A nanobody against a RelE/ParE family toxin

A tryptophan on a strand marks one edge of this site, which otherwise lies mostly on helices and has a hydrophobic middle flanked by acidic side chains. The target is a RelE/ParE family toxin from a type II toxin-antitoxin system of Pseudomonadota, and the binder is a 126-residue nanobody. All structures and binding effects here are computed, and none is an experimental result.

Target sequence: MLLVKWRPEAIVALIEIIDYIEQYNPVAAVSLHQTIVVAAEGLSLMPYGFKHGRLSGTREMVVHPNYLVVYRVTEHVEIVMVLHTRQEYPRDVIGPHHSTSRQ

Starting nanobody: EVQLVESGGGLVQPGGSLRLSCAASGFEFILATMSWVRQAPGKGLEWIGRIDFKGRTKYNPSLKSLVTISRDNSKNTLYLQMNSLRAEDTATYYCARSYYNLGDTPESYIRDIDYWGQGTTVTVSS

The predicted pose of the binder on its target:
Amino acid sequence: MLLVKWRPEAIVALIEIIDYIEQYNPVAAVSLHQTIVVAAEGLSLMPYGFKHGRLSGTREMVVHPNYLVVYRVTEHVEIVMVLHTRQEYPRDVIGPHHSTSRQ
Amino acid sequence: EVQLVESGGGLVQPGGSLRLSCAASGFEFILATMSWVRQAPGKGLEWIGRIDFKGRTKYNPSLKSLVTISRDNSKNTLYLQMNSLRAEDTATYYCARSYYNLGDTPESYIRDIDYWGQGTTVTVSS
């Protein structure tokens, strides 16, 4: 059973998502918060249960139709980010000059 | 491993005040809902209140004017401030964590608890 640790930016991302939803649906915000945190804690028992993610060395766990958790497995389960499913990730490309070439 | 360690208990005179602390480790404290529960000698568990990840509090109505729950996320510490203490407040006070606080009844608030501290004893006596 691996310890689950959250990166600060993943904590911030979750809180921002929950704050946004709470403005319109406080019950859904509470439910989503609990769903995400419980699912992430469950990775301690099933760290390899989800597919490899977009960023090398990570995995992605869909926790809700609109949200996923990006994590890594080392000596711990490390929660790297919480994303909306349509959100661009990773953001390795710098500036539009990179993105406008030949693609 | 989740650990919750209460401190600050002891003997206090009637009318006095006391602040209990709970040091948390082994989980992401900032994301957790935290609760205080007490048990007087020979009595059942009494839910005192909770504080969620955003600092929003809910209290047992019978204790609401006597207690304040707060948290310091930078120190992973939960607090219980108690004022105007009486002999009936003599109890063991427990820090508790819950990720499953979907219920709206006092019974559900205790049943939603998944980890308990060891407790700290408060005695209110002359």

Numbering runs sequentially along each chain and follows no antibody scheme. In the starting CDR1, Glu28 lies against target Trp6 and Ile30 against target Ile11. Binder Leu31 sits among target Trp6, Ile11, Leu14, His33 and Val37, with a backbone hydrogen bond to His33. In CDR2, Phe53 covers target Ile15, Ile18 and His33, while Lys54 forms salt bridges with target Asp19 and Glu22, and Arg56 with Glu22. In CDR3, Arg97 pairs with target Glu41, Tyr99 meets target Val37 and Glu41, and Tyr100 meets target Val38. Each round is built on and compared with the parent, the best design so far.

Round 1 makes E28Y and Y99K, and the variant is expected to be a weaker binder. In the parent, Glu28 rests on target Trp6 and Tyr99 on target Val37 and Glu41. A ring near tryptophan and a lysine near glutamate look reasonable, but the variant has no reliable placement in which to check either pairing. The starting design remains the parent.

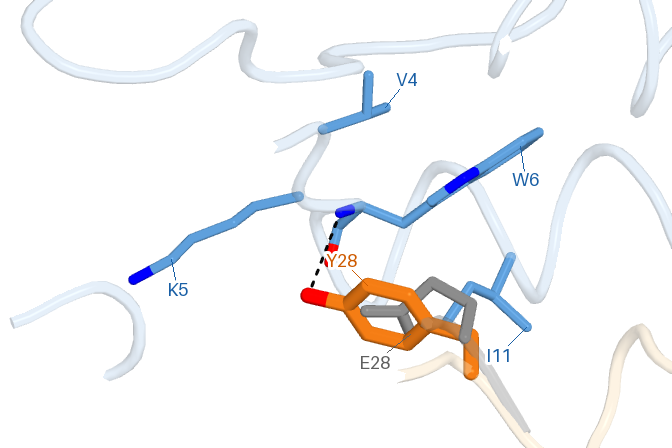
E28Y beside target Val4, Lys5, Trp6 and Ile11, with the old side chain gray, the new one orange and target residues blue. Here and below, any dashes link polar atoms that lie close in one sampled model; the text counts only contacts that most of the models share.

Round 2 pairs I30V with L31Y, which is predicted to destabilize the complex greatly. No dependable pose emerges. Valine shortens the side chain facing target Ile11, and tyrosine may be too bulky for the space between target Trp6, Leu14 and Val37, though the effects cannot be separated. Both are dropped.

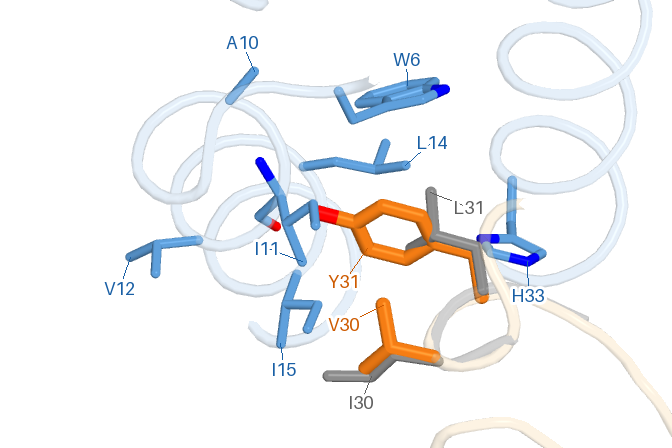
L31Y and I30V laid onto the parent's pose, near target Trp6, Ile11, Leu14 and His33.

In round 3, with Y99S and R111Q, the modelled interface improves. Ser99 gives up the tyrosine's packing on target Val37 and Glu41 and only grazes Gln34, while binder Glu28 gains contact with target Ile11. Position 111 has no lasting contact before or after. A smaller residue at 99 may let the loops settle more comfortably, but neither change is tested alone. This variant becomes the parent.

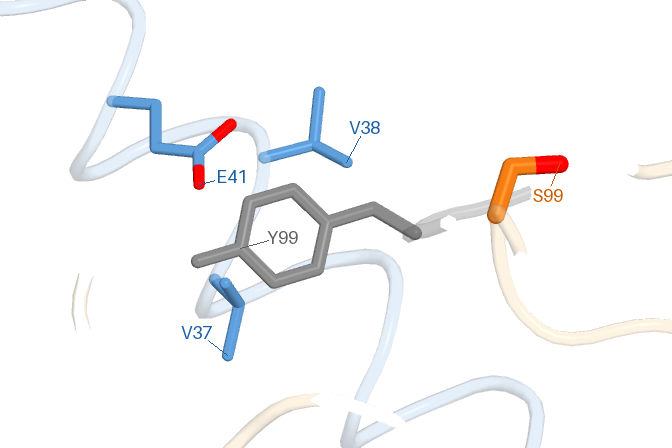
Y99S with target Val37, Val38 and Glu41.

Round 4 brings L31Q and F53Y, a pair expected to reduce affinity sharply. The parent's Leu31 lies against target Trp6, Leu14 and Val37, and its Phe53 against Ile15, Ile18 and His33. The variant's position is uncertain, but both changes add polar groups to largely nonpolar surroundings, where shedding water is probably costly. Neither is kept.

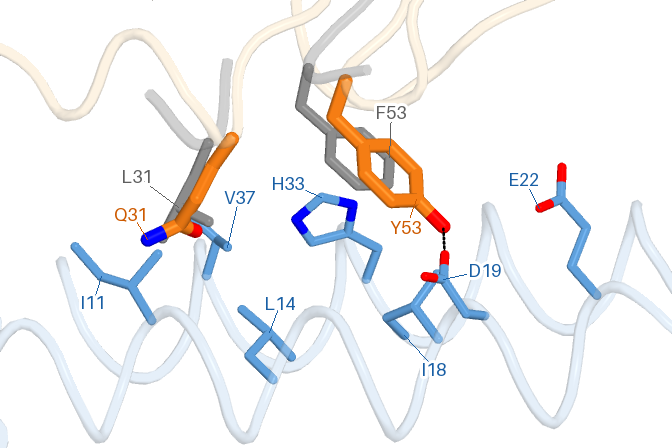
L31Q and F53Y among target Leu14, Ile18, Asp19, His33 and Val37.

Round 5, L31V with L102I, is expected to give a much weaker binder. The parent's Leu102 touches target Val27, and no trustworthy pose shows what replaces that contact or those of Leu31. Both changes preserve hydrophobicity, so shape may be the issue: valine, for instance, may fall short of target Leu14. The parent stands.

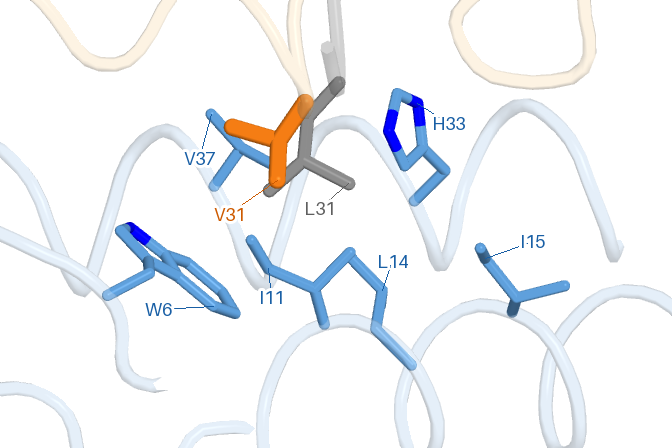
L31V near target Trp6, Ile11, Leu14 and Val37.

Round 6 combines L31Q with F53Q, and the modelled interface deteriorates severely. The nanobody can no longer be placed with confidence. Flexible amides are probably poor substitutes for the leucine and phenyl ring that cover the target's hydrophobic middle, and the pair is discarded.

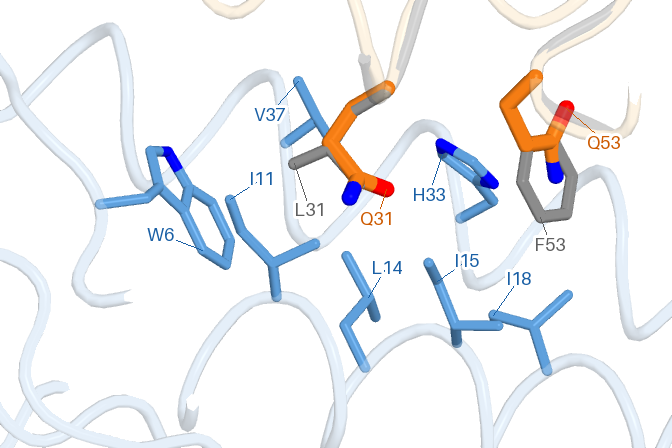
L31Q and F53Q laid onto the parent's pose, with target Trp6, Leu14, Ile15, Ile18 and His33.

Round 7 makes E28V alone, which is predicted to destabilize the complex. Val28 still meets target Trp6 but loses the glutamate's contact with Ile11, and new packing between binder Lys54 and target Asp19 does not make up for it. Reach may matter more than hydrophobicity at this edge. Glu28 stays.

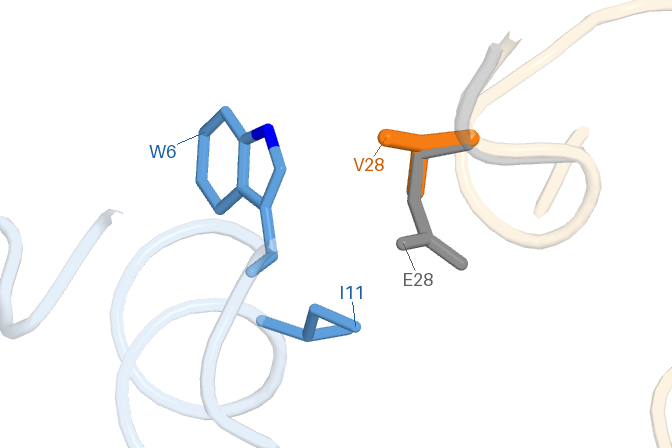
E28V beside target Trp6 and Ile11.

Round 8 introduces Y100I and P106I, which together are expected to enhance affinity. In the current parent, Tyr100 lies on target His33 and Gln34. Ile100 keeps those contacts, reaches Val30 and adds a backbone hydrogen bond to Gln34, while binder Leu31 picks up target Ile15. The compact side chain may let CDR3 approach the helix more closely. Position 106 makes no steady contact in either form, although removing proline could alter the loop. Both changes are carried forward.

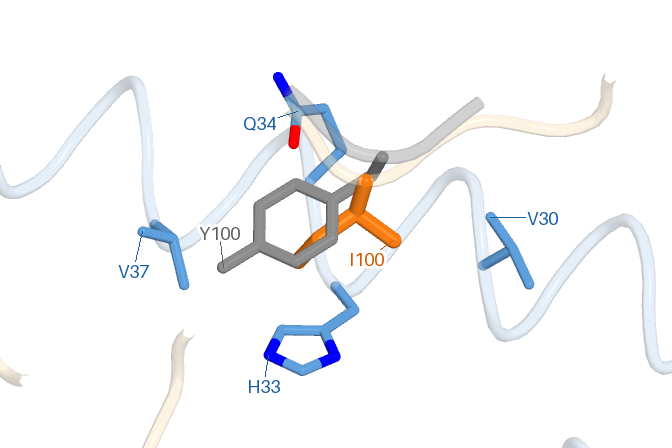
Y100I with target Val30, His33, Gln34 and Val37.

Round 9, T105D, leaves predicted affinity about the same. Neither threonine nor aspartate holds a contact with the target at this CDR3 position, which may be why the added charge matters little. The parent keeps Thr105.

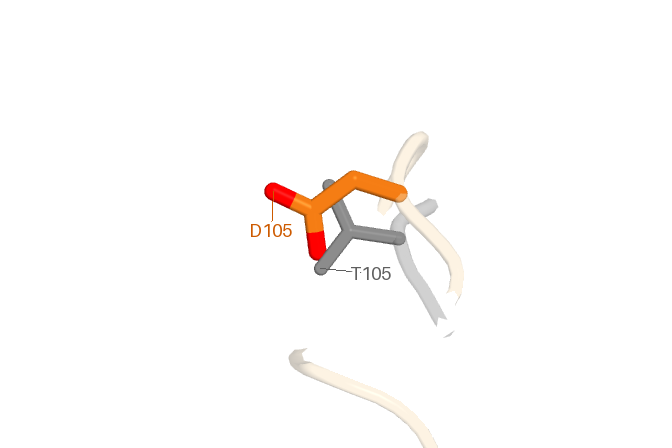
T105D, with no target residue close enough to draw.

With F53W in round 10, the nanobody is expected to be a weaker binder. Trp53 retains packing on target Ile15, Ile18 and His33 and even adds a hydrogen bond to His33. Meanwhile, binder Leu31 trades target Ile15 for Ile11. The larger ring may nudge its neighbour out of a better fit, though the contacts alone do not settle the cause. Phe53 is retained.

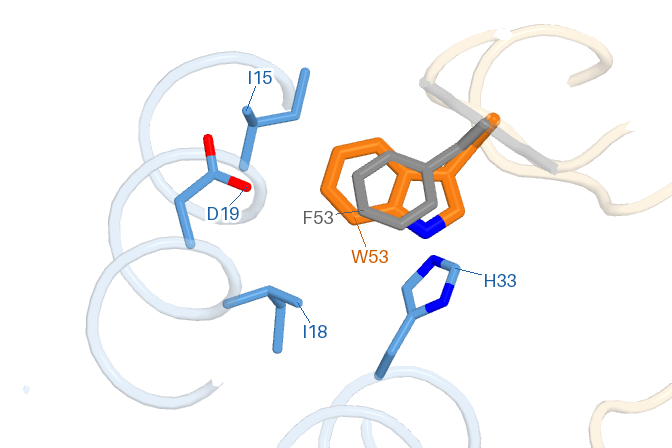
F53W near target Ile15, Ile18, Asp19 and His33.

Round 11 makes L31W and I100T, and these are predicted to destabilize the complex strongly. No clear binding mode remains. Tryptophan may overfill the space between target Trp6, Leu14, Ile15 and Val37, while threonine offers less nonpolar surface to target Val30 and His33. Either could be responsible, and neither is adopted.

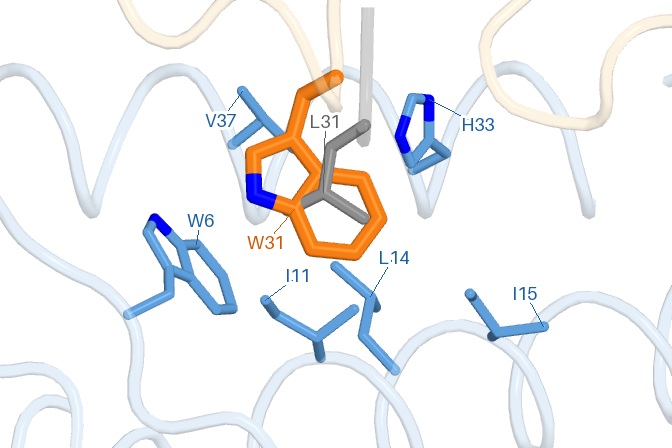
L31W among target Trp6, Leu14, Ile15 and Val37.

Round 12 joins F53H to S99Y, and the modelled interface deteriorates markedly. His53 keeps only target His33, losing Ile15 and Ile18, as might be expected of a smaller, more polar ring. The restored Tyr99 packs against target Val37, Val38 and Glu41 and hydrogen-bonds to Glu41. However, binder Ile100 loses target Val30 and His33, and binder Glu28 loses target Ile11. Local gains at 99 thus accompany losses across the site, and the parent is unchanged.

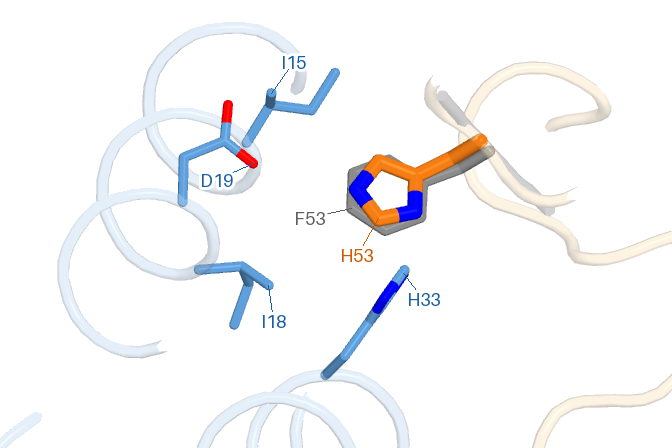
F53H with target Ile15, Ile18, Asp19 and His33.

In round 13, F27D is expected to reduce affinity greatly. Phe27 of CDR1 only brushes target Glu41, so the lost contact hardly explains why the variant has no settled pose. The ring may support the shape of CDR1, or the new carboxylate may repel Glu41. Phe27 stays.

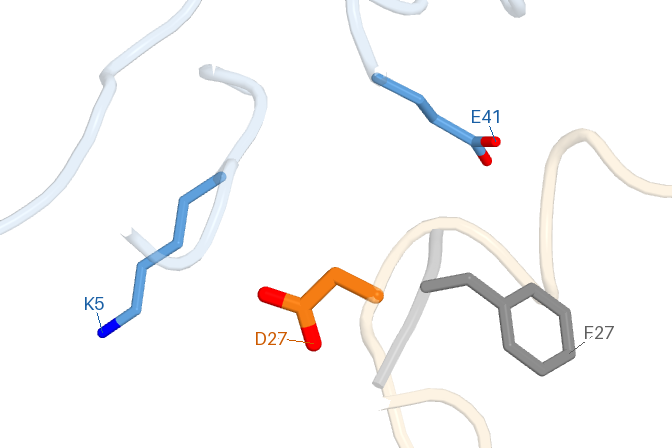
F27D laid onto the parent's pose, near target Lys5 and Glu41.

Round 14 makes L102P, which is predicted to stabilize the complex. Leu102 rests on target Val27 and Val30, whereas Pro102 has no persistent contact, and its CDR3 neighbours rearrange. Ser99 gains a hydrogen bond to target Gln34, and Asn101 gains packing on target Val30. Ile100 exchanges target Val30 for Val37 and loses its backbone bond to Gln34. Proline restricts the backbone, so it plausibly favors a loop shape that suits this helix. The variant becomes the parent.

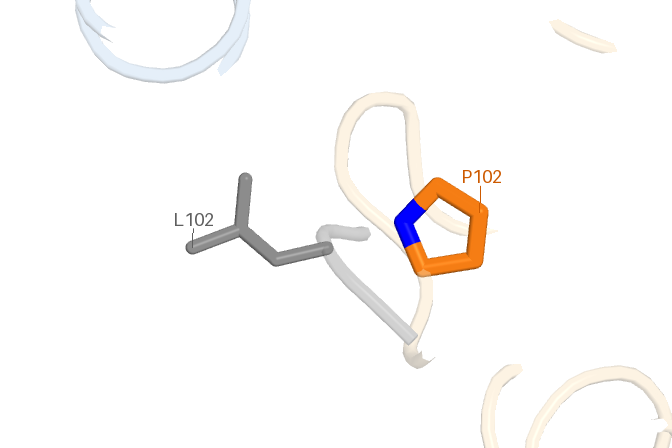
L102P with the earlier binder laid onto the new pose and no target residue close enough to draw.

Round 15, K54I, is expected to yield a far weaker binder. The parent's Lys54 forms a salt bridge with target Asp19, which isoleucine cannot do, and the variant finds no convincing placement. This acidic edge appears to need a positive partner, and the lysine is kept.

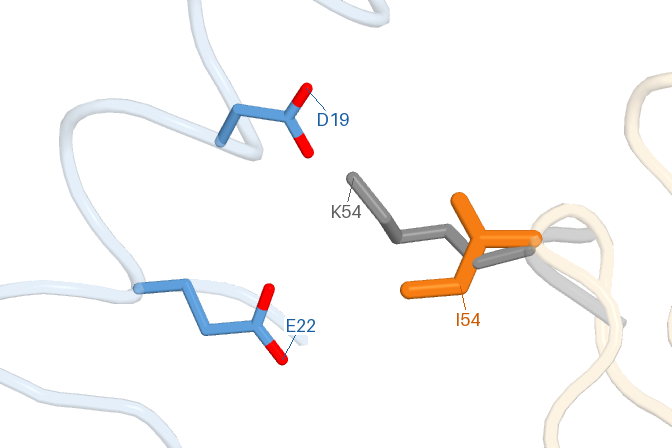
K54I laid onto the parent's pose, beside target Asp19 and Glu22.

Round 16 applies N101V and I106P, and the modelled interface deteriorates. Val101 touches target Val30 and Gln34 as the asparagine does, but the backbone hydrogen bond to Gln34 disappears. Position 106 again has no steady contact. Either the branched valine or the returning proline could shift the loop enough to break that bond. Both are set aside.

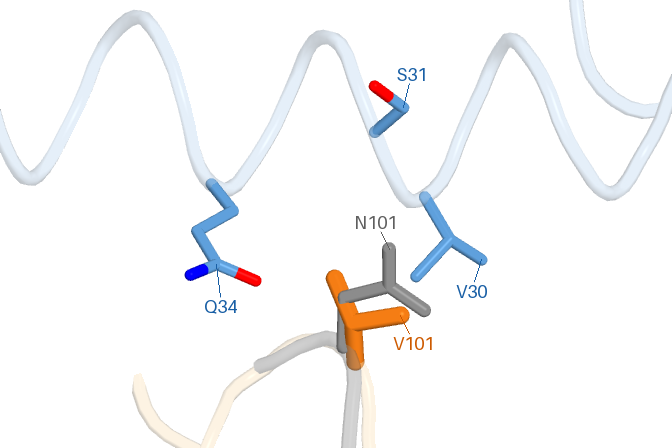
N101V with target Val30, Ser31 and Gln34.

R97G, in round 17, is predicted to destabilize the complex severely. Glycine removes the side chain that forms a salt bridge with target Glu41, and the pose becomes uncertain. The lost charge pair is a likely cause, perhaps along with extra flexibility at the base of CDR3. Arg97 remains.

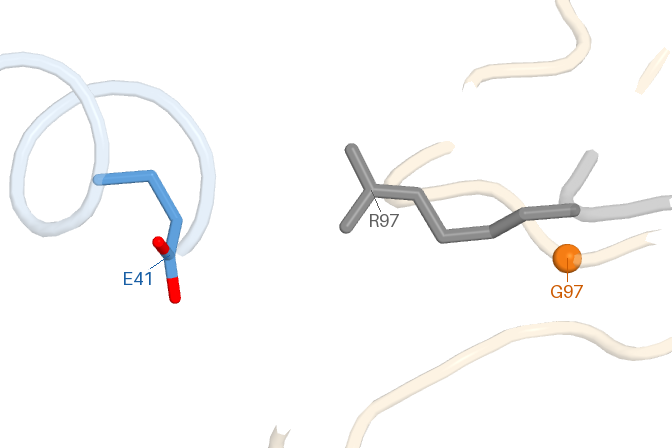
R97G beside target Glu41.

Round 18 couples R56K with R97N and is expected to reduce affinity steeply. In the parent these arginines pair with target Glu22 and Glu41, respectively, while the variant cannot be positioned reliably. Lysine keeps its charge and asparagine does not, so round 17 makes position 97 the likelier cause, though R56K is untested alone. The parent holds.

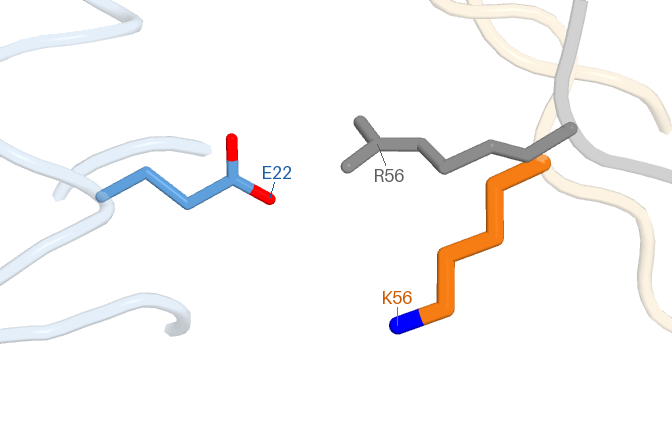
R56K beside target Glu22.

With E28R and F53V in round 19, the variant is expected to be a much weaker binder. The parent's Glu28 lies on target Trp6 and Ile11, and its Phe53 on Ile15 and His33. With no credible new pose, the causes are inferences: valine may cover too little surface, and arginine may be unwelcome near target Lys5. Neither change is kept.

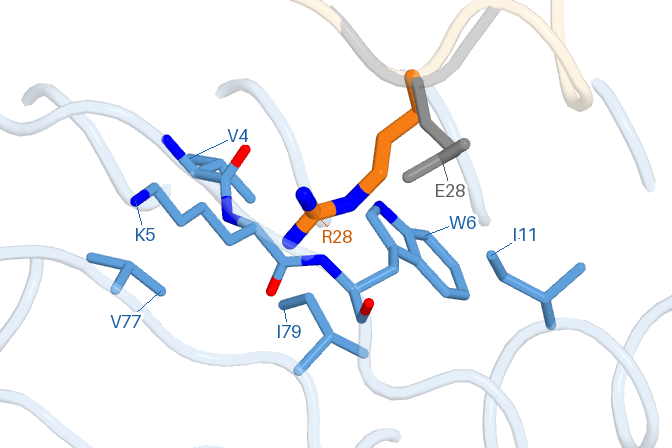
E28R laid onto the parent's pose, near target Val4, Lys5, Trp6 and Ile11.

The best design overall is the parent from round 14. It carries Y99S, Y100I, L102P, P106I and R111Q, all in CDR3, and is expected to be a far stronger binder than the starting nanobody.

Final nanobody: EVQLVESGGGLVQPGGSLRLSCAASGFEFILATMSWVRQAPGKGLEWIGRIDFKGRTKYNPSLKSLVTISRDNSKNTLYLQMNSLRAEDTATYYCARSSINPGDTIESYIQDIDYWGQGTTVTVSS

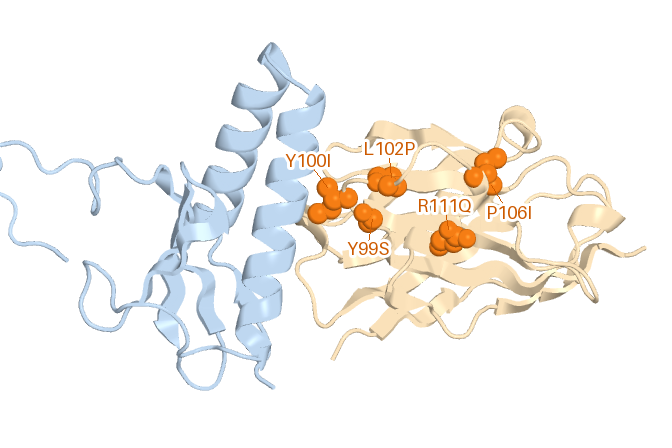
The whole final complex, with the target pale blue, the binder pale orange and side chains that differ from the start as orange spheres.

The predictions favor a closely fitted hydrophobic centre, with binder Leu31 among target Trp6, Ile11, Leu14, Ile15 and Val37, and binder Phe53 on target Ile15 and His33. Every variant with a larger, smaller or more polar residue at either position fares worse, although only F53W is tested alone. Nearby in CDR1, the favored design keeps Phe27, the long Glu28 over target Trp6 and Ile11, and Ile30 on target Ile11. At the acidic edges, the predictions favor positive side chains: binder Lys54 for target Asp19, Arg56 for Glu22 and Arg97 for Glu41.

Along the target helix bearing Val30, His33, Gln34 and Val37, they favor a CDR3 with a small polar Ser99, an aliphatic Ile100, Asn101 with its backbone hydrogen bond to Gln34, and a proline at 102 that probably shapes the loop. They argue against resizing the hydrophobic anchors or making them polar, placing an acid at binder position 27, and removing the charge at 54 or 97.